# Side-chain changes in a nanobody against the Tom1 VHS domain

The target was the VHS domain of Target of Myb protein 1 (Tom1) from Dictyostelium discoideum.

Target sequence: ATNELLIQTDWTTVLQISDILNRDPIHARGVVRQVTKKLKDRSRVILLALELADSLLQNCHCTHVYFAERTFQTELCRLIMNKKTKLNVKEKTLEIVESWGNAFQARHDVPGFYETYSFIKRSGYKFP

Starting nanobody, numbered sequentially: QGQLVESGGGLVQPGGSLRLSCADAGDTYDISVMAWYRQAPGKERELVARIFSESNIGYADFVKGRFTISRDNAKSTLYLQMNSLKPEDTAMYYCARLVFLGTAGGIDYWGQGTRVTVSA

Predicted complex (target, then binder):
Amino acid sequence: ATNELLIQTDWTTVLQISDILNRDPIHARGVVRQVTKKLKDRSRVILLALELADSLLQNCHCTHVYFAERTFQTELCRLIMNKKTKLNVKEKTLEIVESWGNAFQARHDVPGFYETYSFIKRSGYKFP
Amino acid sequence: QGQLVESGGGLVQPGGSLRLSCADAGDTYDISVMAWYRQAPGKERELVARIFSESNIGYADFVKGRFTISRDNAKSTLYLQMNSLKPEDTAMYYCARLVFLGTAGGIDYWGQGTRVTVSA
């Protein structure tokens, strides 16, 4: 089916996507929407999507507002809170929530990062 | 969003049991977590147990199987069954609802608390 193709495209793509987005930021919402959809896939695809999201956030300022939106942050919460989520996916998601929350604590224009971190922390989840 | 009201605290001997209840008028939030916290005199408030669903429950390490959190959705009531109580469990126990909004500061709702005293 399509899973093998989706997995293969992730590793080729960070520099290419970053270059496209930094050249033409209008595509940022669409790219983040695609990443968000991959968070509902099987575990291997979710891990690659999380690594891609982290790389895009680090390399492409234009993506920050879209990753901080409730839509994306809700999916991170669901990954952590769903009992069926594989342990390695849950641990990676927790790492990202902590990393983004701490890095963006002072960025009041994108409060979703810290607010997700705060919610998960207050809910008693331990960060790896 | 309804007000949280705890009951069921009291005085009990070591080894005894209590069942705490928290009346909750329910909510419409997509993501929220119900929890029990406790605070002993002079100590910080600490998480005891949390529940998102029957299949997503967490306990603090000190619970060690002695407490069970549960929720009756038909009655909108959260419970904490506390068995094998120890003097160290003496504290004010609070029911909380932690709400994820994603765009505004988190909203936490707290009850007024119910006192649990475990003494010989």

All structures and binding outcomes described here were computed with a model, and none was measured.

(1) Aspartate in place of Asn56, in the binder's CDR2, raised the predicted affinity, and this mutant became the template for further changes. Asparagine had hydrogen-bonded to the target's Tyr125 and to the backbone of its Met81, whereas aspartate kept only the bond to Tyr125. The contacts therefore did not explain the gain, though a negative charge may have suited a part of the target bordered by lysines.

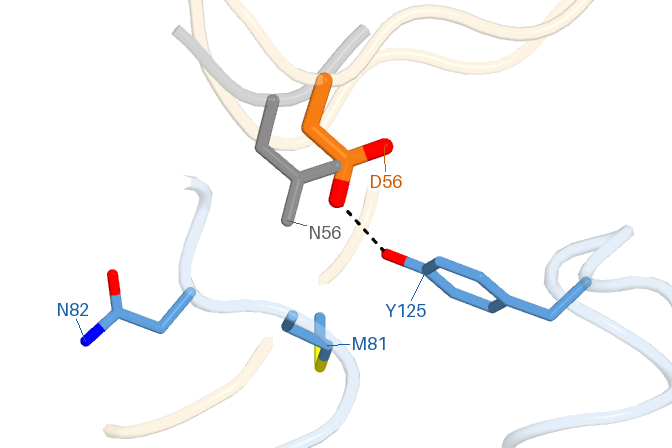
Aspartate (orange) in place of the binder's Asn56 (gray), with target residues Met81, Asn82 and Tyr125 in blue. In every panel, a dashed line is a polar contact in that particular model; the discussion ignores those that don't recur across predictions.

(2) Leucine in place of Glu54, also in CDR2, left the predicted affinity about the same, and the template was kept. Neither side chain made a lasting contact with the target. Over in CDR3, the backbone of Leu101 lost its hydrogen bond to target Arg70 at no evident cost.

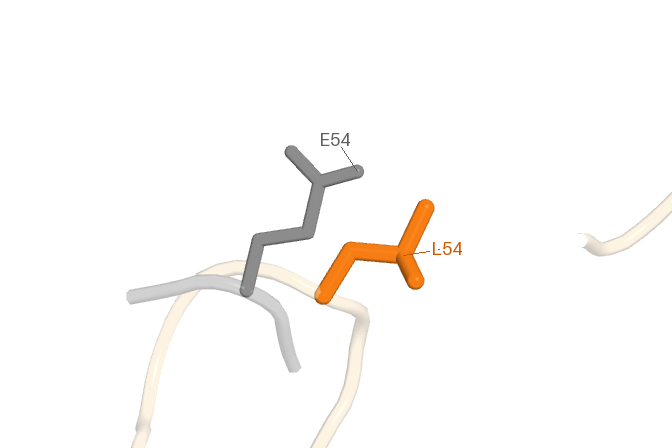
Leucine in place of the binder's Glu54, with no target residue near enough to draw.

(3) Arginine in place of Asp30 in CDR1, together with leucine in place of Glu54, was disfavored by the calculation and set aside. Asp30 had formed a salt bridge with target Arg78. Arginine gave that up and brought a positive charge near target Arg70, while Leu54 only grazed target Lys83. The hydrogen bonds from the binder's Tyr37 and Leu101 also went, although its Val33 and Gly105 gained contacts. Since the leucine alone had been neutral, the charge reversal was the likely cause.

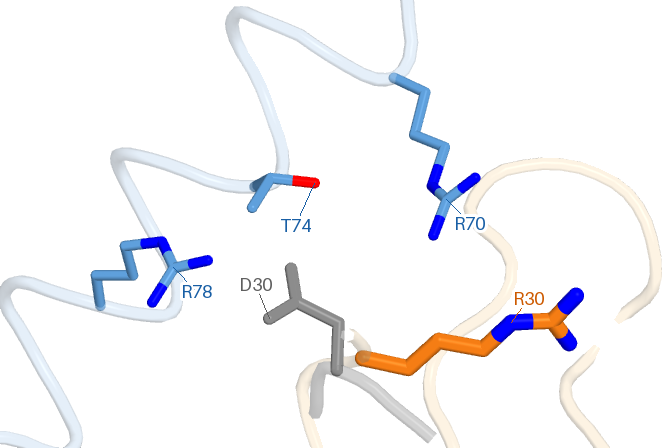
Arginine in place of the binder's Asp30, with target Arg70, Thr74 and Arg78.

(4) With glutamate in place of Leu101 in CDR3, the nanobody was about as likely to bind as the template, by the model, and the change was not kept. A salt bridge to target Arg70 replaced the backbone hydrogen bond to that residue. In the framework, Asp61 paired with target Lys126, but the binder's Lys64 came close to the same lysine. The new ion pairs may have done little more than pay for this repulsion and for the water they displaced.

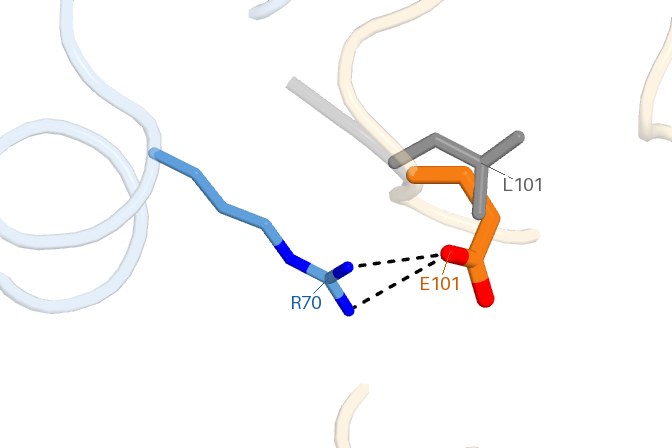
Glutamate in place of the binder's Leu101, beside target Arg70.

(5) The calculation was indifferent to leucine in place of Glu54 combined with glutamate in place of Ala104 in CDR3, so the template stood. This time Leu54 lay against the target's Arg78, Met81 and Asn82, and Glu104 rested on target Pro111 as alanine had. The binder's Phe52 also gained packing, but its Arg50 no longer lay against target Tyr125, and its Tyr37 and Leu101 lost their hydrogen bonds. Gains and losses may have cancelled.

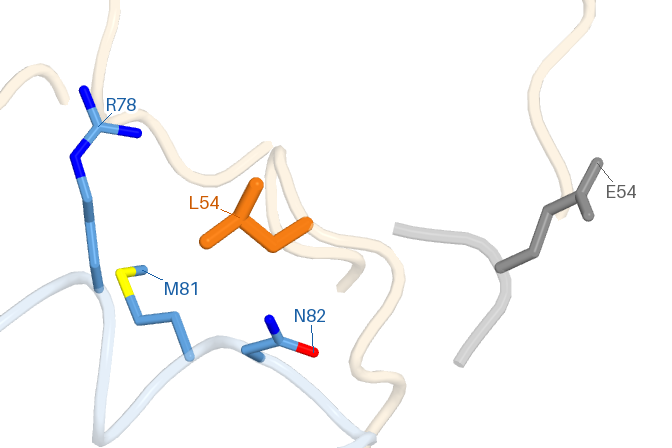
Leucine in place of Glu54, with the old binder laid onto the new pose beside target Arg78, Met81 and Asn82.

(6) Tyrosine in place of Val33 in CDR1 and asparagine in place of Thr103 in CDR3 gave a far lower predicted affinity, and both were dropped. Val33 had lightly touched the target's Met81, Phe119 and Ser123, and Thr103 its Glu115. The model could not place the mutant reliably, so there were no new contacts to interpret. An aromatic ring may have been too large for the space around position 33, but neither change was tested alone.

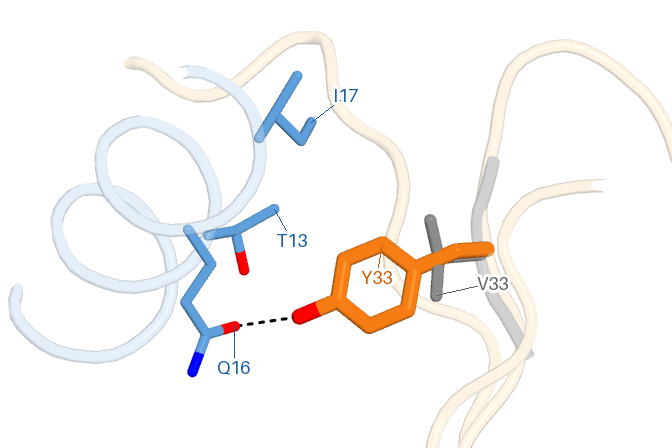
Tyrosine in place of Val33, with the old binder laid onto the new pose and target Thr13, Gln16 and Ile17 drawn.

(7) Tyrosine in place of Phe52 and asparagine in place of Asp56, both in CDR2, made little difference to the predicted affinity and were not adopted. Tyrosine leaned on target Met81 as phenylalanine had. Asn56 kept the bond to target Tyr125, recovered the one to the Met81 backbone and packed against that residue too. The binder's Val33 gained packing, while its Phe100 and Leu101 lost contacts. Because asparagine had been the poorer residue in mutant 1, the tyrosine may have compensated for it.

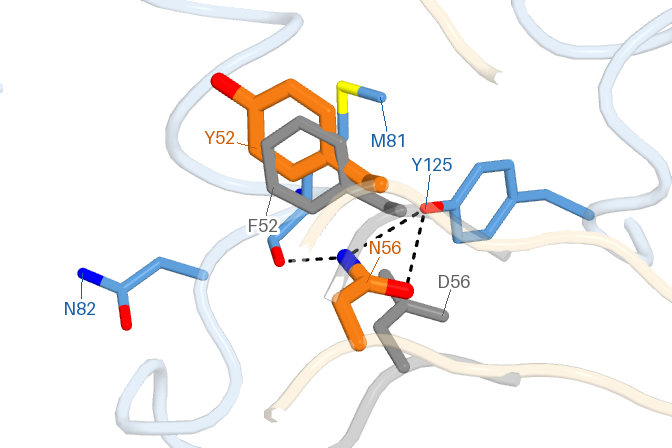
Tyrosine and asparagine in place of the binder's Phe52 and Asp56, with target Met81, Asn82 and Tyr125.

(8) Leucine in place of Val33 made the nanobody far more likely to bind, by the model, and gave the new template. Like valine, it only brushed the target's Met81, Phe119 and Ser123, but it reached Tyr125 as well. In CDR3, Leu98 now packed against target Ser123, and the backbone of Val99 hydrogen-bonded to target Arg122. A slightly longer aliphatic side chain probably fitted this largely nonpolar patch better and helped CDR3 settle, although the direct contacts changed little for so large an effect.

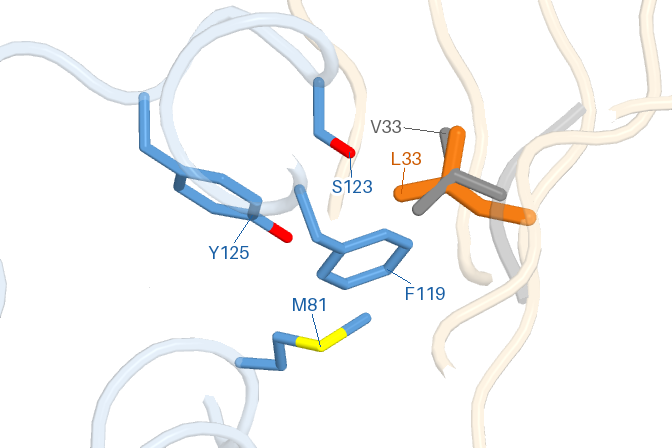
Leucine in place of the binder's Val33, among target Met81, Phe119, Ser123 and Tyr125.

(9) With serine in place of Ala104, predicted affinity was lower, so alanine stayed. Alanine had sat against target Pro111, whereas serine merely skimmed target Glu115. The binder's Leu98 and Val99 also lost their contacts with target Arg122, and gains elsewhere did not make up the difference. Glutamate had kept the Pro111 contact and been tolerated in mutant 5, which suggested that lost packing mattered more than polarity as such.

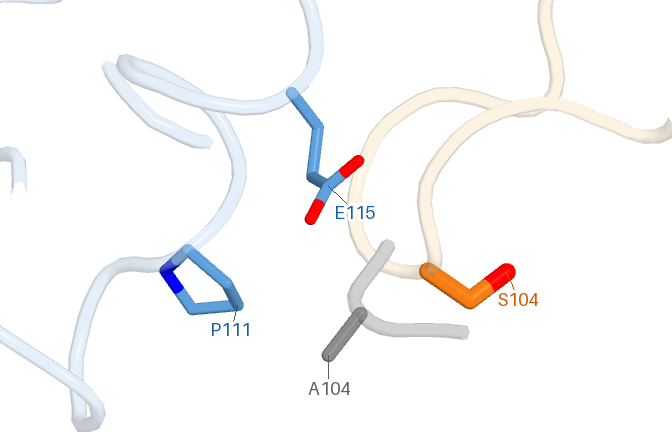
Serine in place of the binder's Ala104, with target Pro111 and Glu115.

(10) Arginine in place of Asp30, now on its own, was strongly disfavored by the calculation and discarded. The salt bridge to target Arg78 became a close approach between positive charges. The binder's Ser55, Leu98 and Phe100 lost packing, while its Leu33, Arg50 and Asp56 picked up contacts. Together with mutant 3, this pointed to repulsion of a basic residue by the target's Arg70 and Arg78.

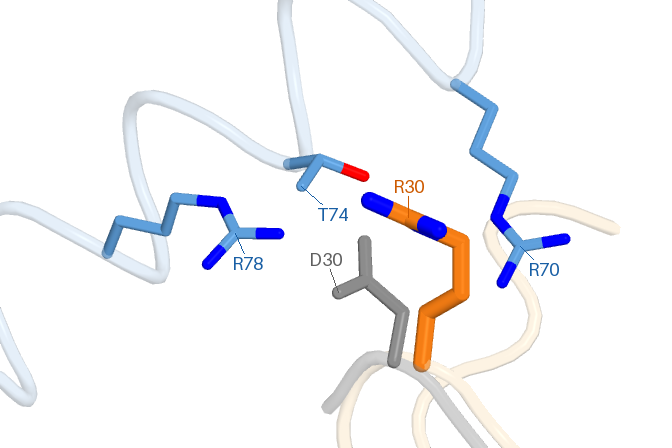
Arginine in place of the binder's Asp30, shown with the target's Arg70, Thr74 and Arg78.

(11) Threonine in place of Phe52, paired with leucine in place of Glu54, was favored by the calculation and became the template. Threonine preserved the packing on target Met81 and added a hydrogen bond to its backbone. Where Glu54 had made no stable contact, Leu54 lay against the target's Arg78, Met81 and Asn82 and formed a main-chain hydrogen bond with the backbone of its Lys83. The binder's Asp56 gained packing on Met81 and a salt bridge to target Lys90, though the CDR3 contacts acquired in mutant 8 were lost. Leu54 had brought no gain earlier, so the smaller residue at 52 may have let CDR2 sit closer, but threonine was never tested alone.

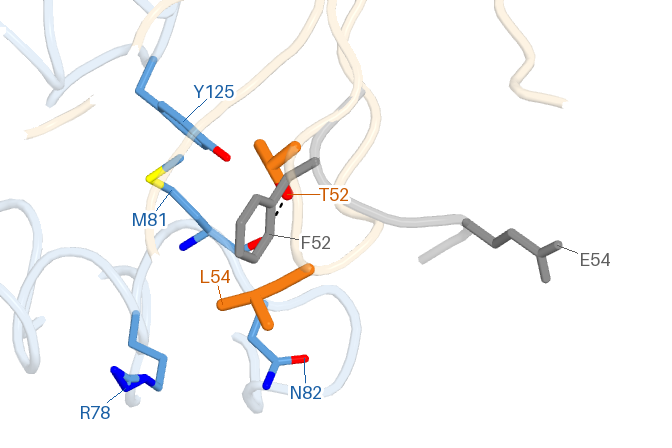
Threonine and leucine in place of Phe52 and Glu54, with the old binder laid onto the new pose beside target Arg78, Met81, Asn82 and Tyr125.

(12) A mutant with tryptophan in place of Leu98 and isoleucine in place of Thr103, both in CDR3, was less likely to bind, by the model, and was not carried forward. Tryptophan still packed against target Arg122. Thr103 had touched the target only lightly, and now the backbones of binder residues 103 to 105 hydrogen-bonded to target Glu115. However, Arg122 lost both its salt bridge with the binder's Asp108 and its backbone hydrogen bond with the binder's Tyr37. The bulky indole may have disturbed those partners, though the two changes could not be separated.

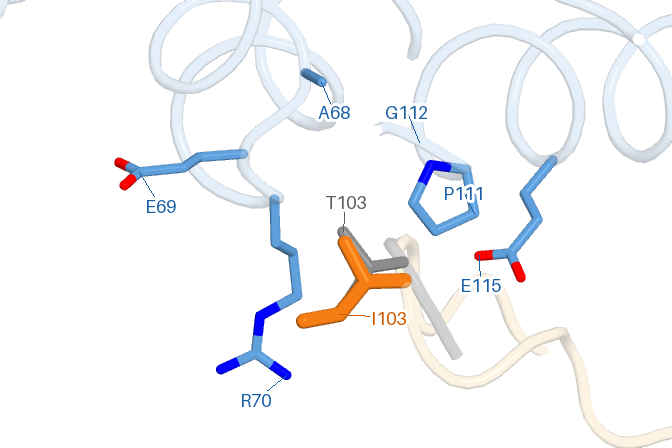
Isoleucine in place of the binder's Thr103, with target Ala68, Glu69, Arg70, Pro111, Gly112 and Glu115.

(13) Aspartate in place of Ser55 in CDR2 and proline in place of Gly105 in CDR3 gave a slightly higher predicted affinity, and both entered the template. Aspartate lay against target Lys83 as serine had, offering a complementary charge without forming a salt bridge. Proline packed against target Glu115, which glycine had scarcely reached, and may also have stiffened the loop. Either change could have supplied the small gain.

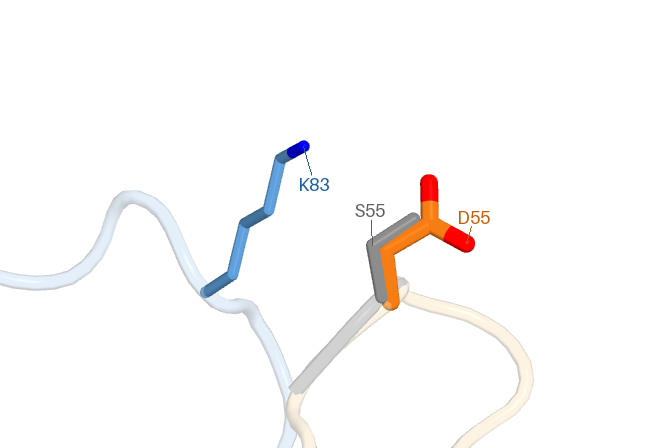
Aspartate in place of the binder's Ser55, beside target Lys83.

(14) Valine in place of Leu33 with glycine in place of Thr103 left the predicted affinity essentially unchanged, and the template was retained. Leu33 had rested on target Ser123, while valine lay against the target's Met81 and Phe119. Glycine, like threonine, made only glancing contacts. The binder's Phe100 gained some packing, and its Ile31, Asp56 and Leu98 lost some. The contacts did not explain why undoing mutant 8 cost so little. Leucine's advantage may have depended on the earlier CDR2, or glycine may have offset its loss.

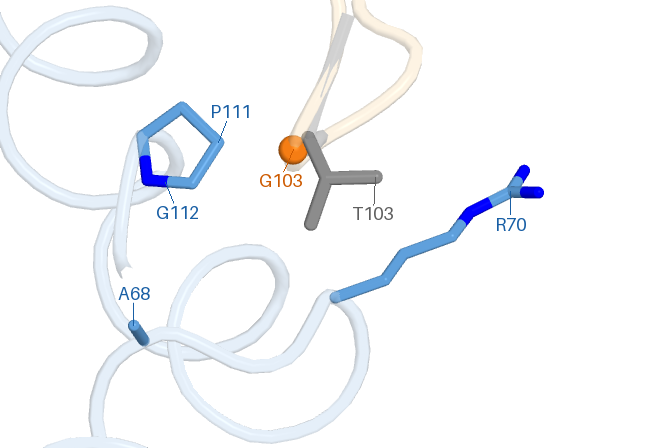
Glycine in place of the binder's Thr103, with target Ala68, Arg70, Pro111 and Gly112.

The best design was mutant 13, with a predicted affinity far higher than that of the start and a confidently modelled interface. It carried Leu33, Thr52, Leu54, Asp55, Asp56 and Pro105.

Final sequence: QGQLVESGGGLVQPGGSLRLSCADAGDTYDISLMAWYRQAPGKERELVARITSLDDIGYADFVKGRFTISRDNAKSTLYLQMNSLKPEDTAMYYCARLVFLGTAPGIDYWGQGTRVTVSA

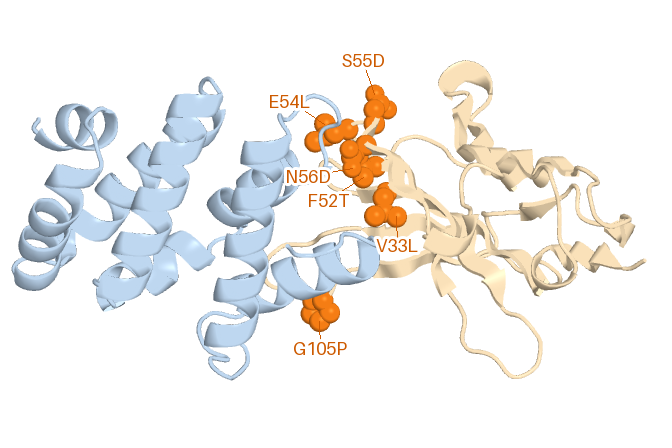
The final complex, with the target in pale blue, the binder in pale orange and the side chains that differ from the start as orange spheres.

Overall, the predictions favored a nonpolar center with acidic residues around it. In the center, the binder's Ile31 and Phe100, neither of which was varied, covered the target helices around Cys77 and Phe119. Position 33 suited an aliphatic side chain, with leucine well ahead of valine in one setting. In CDR2, the favored pairing was a small hydrogen-bonding residue at 52 with leucine at 54, both against target Met81. Around these, the binder's Asp30, Asp56 and Asp108 paired with the target's Arg78, Lys90 and Arg122, respectively, while its Tyr37 and Arg50 held the target backbone at Arg122 and Ser123.

The calculation disfavored arginine at binder position 30, serine at 104, and the double changes that put a large aromatic residue at 33 or 98. An added salt bridge or hydrogen bond did not by itself raise the predicted affinity, so each new contact had to be weighed against what the rest of the interface gave up.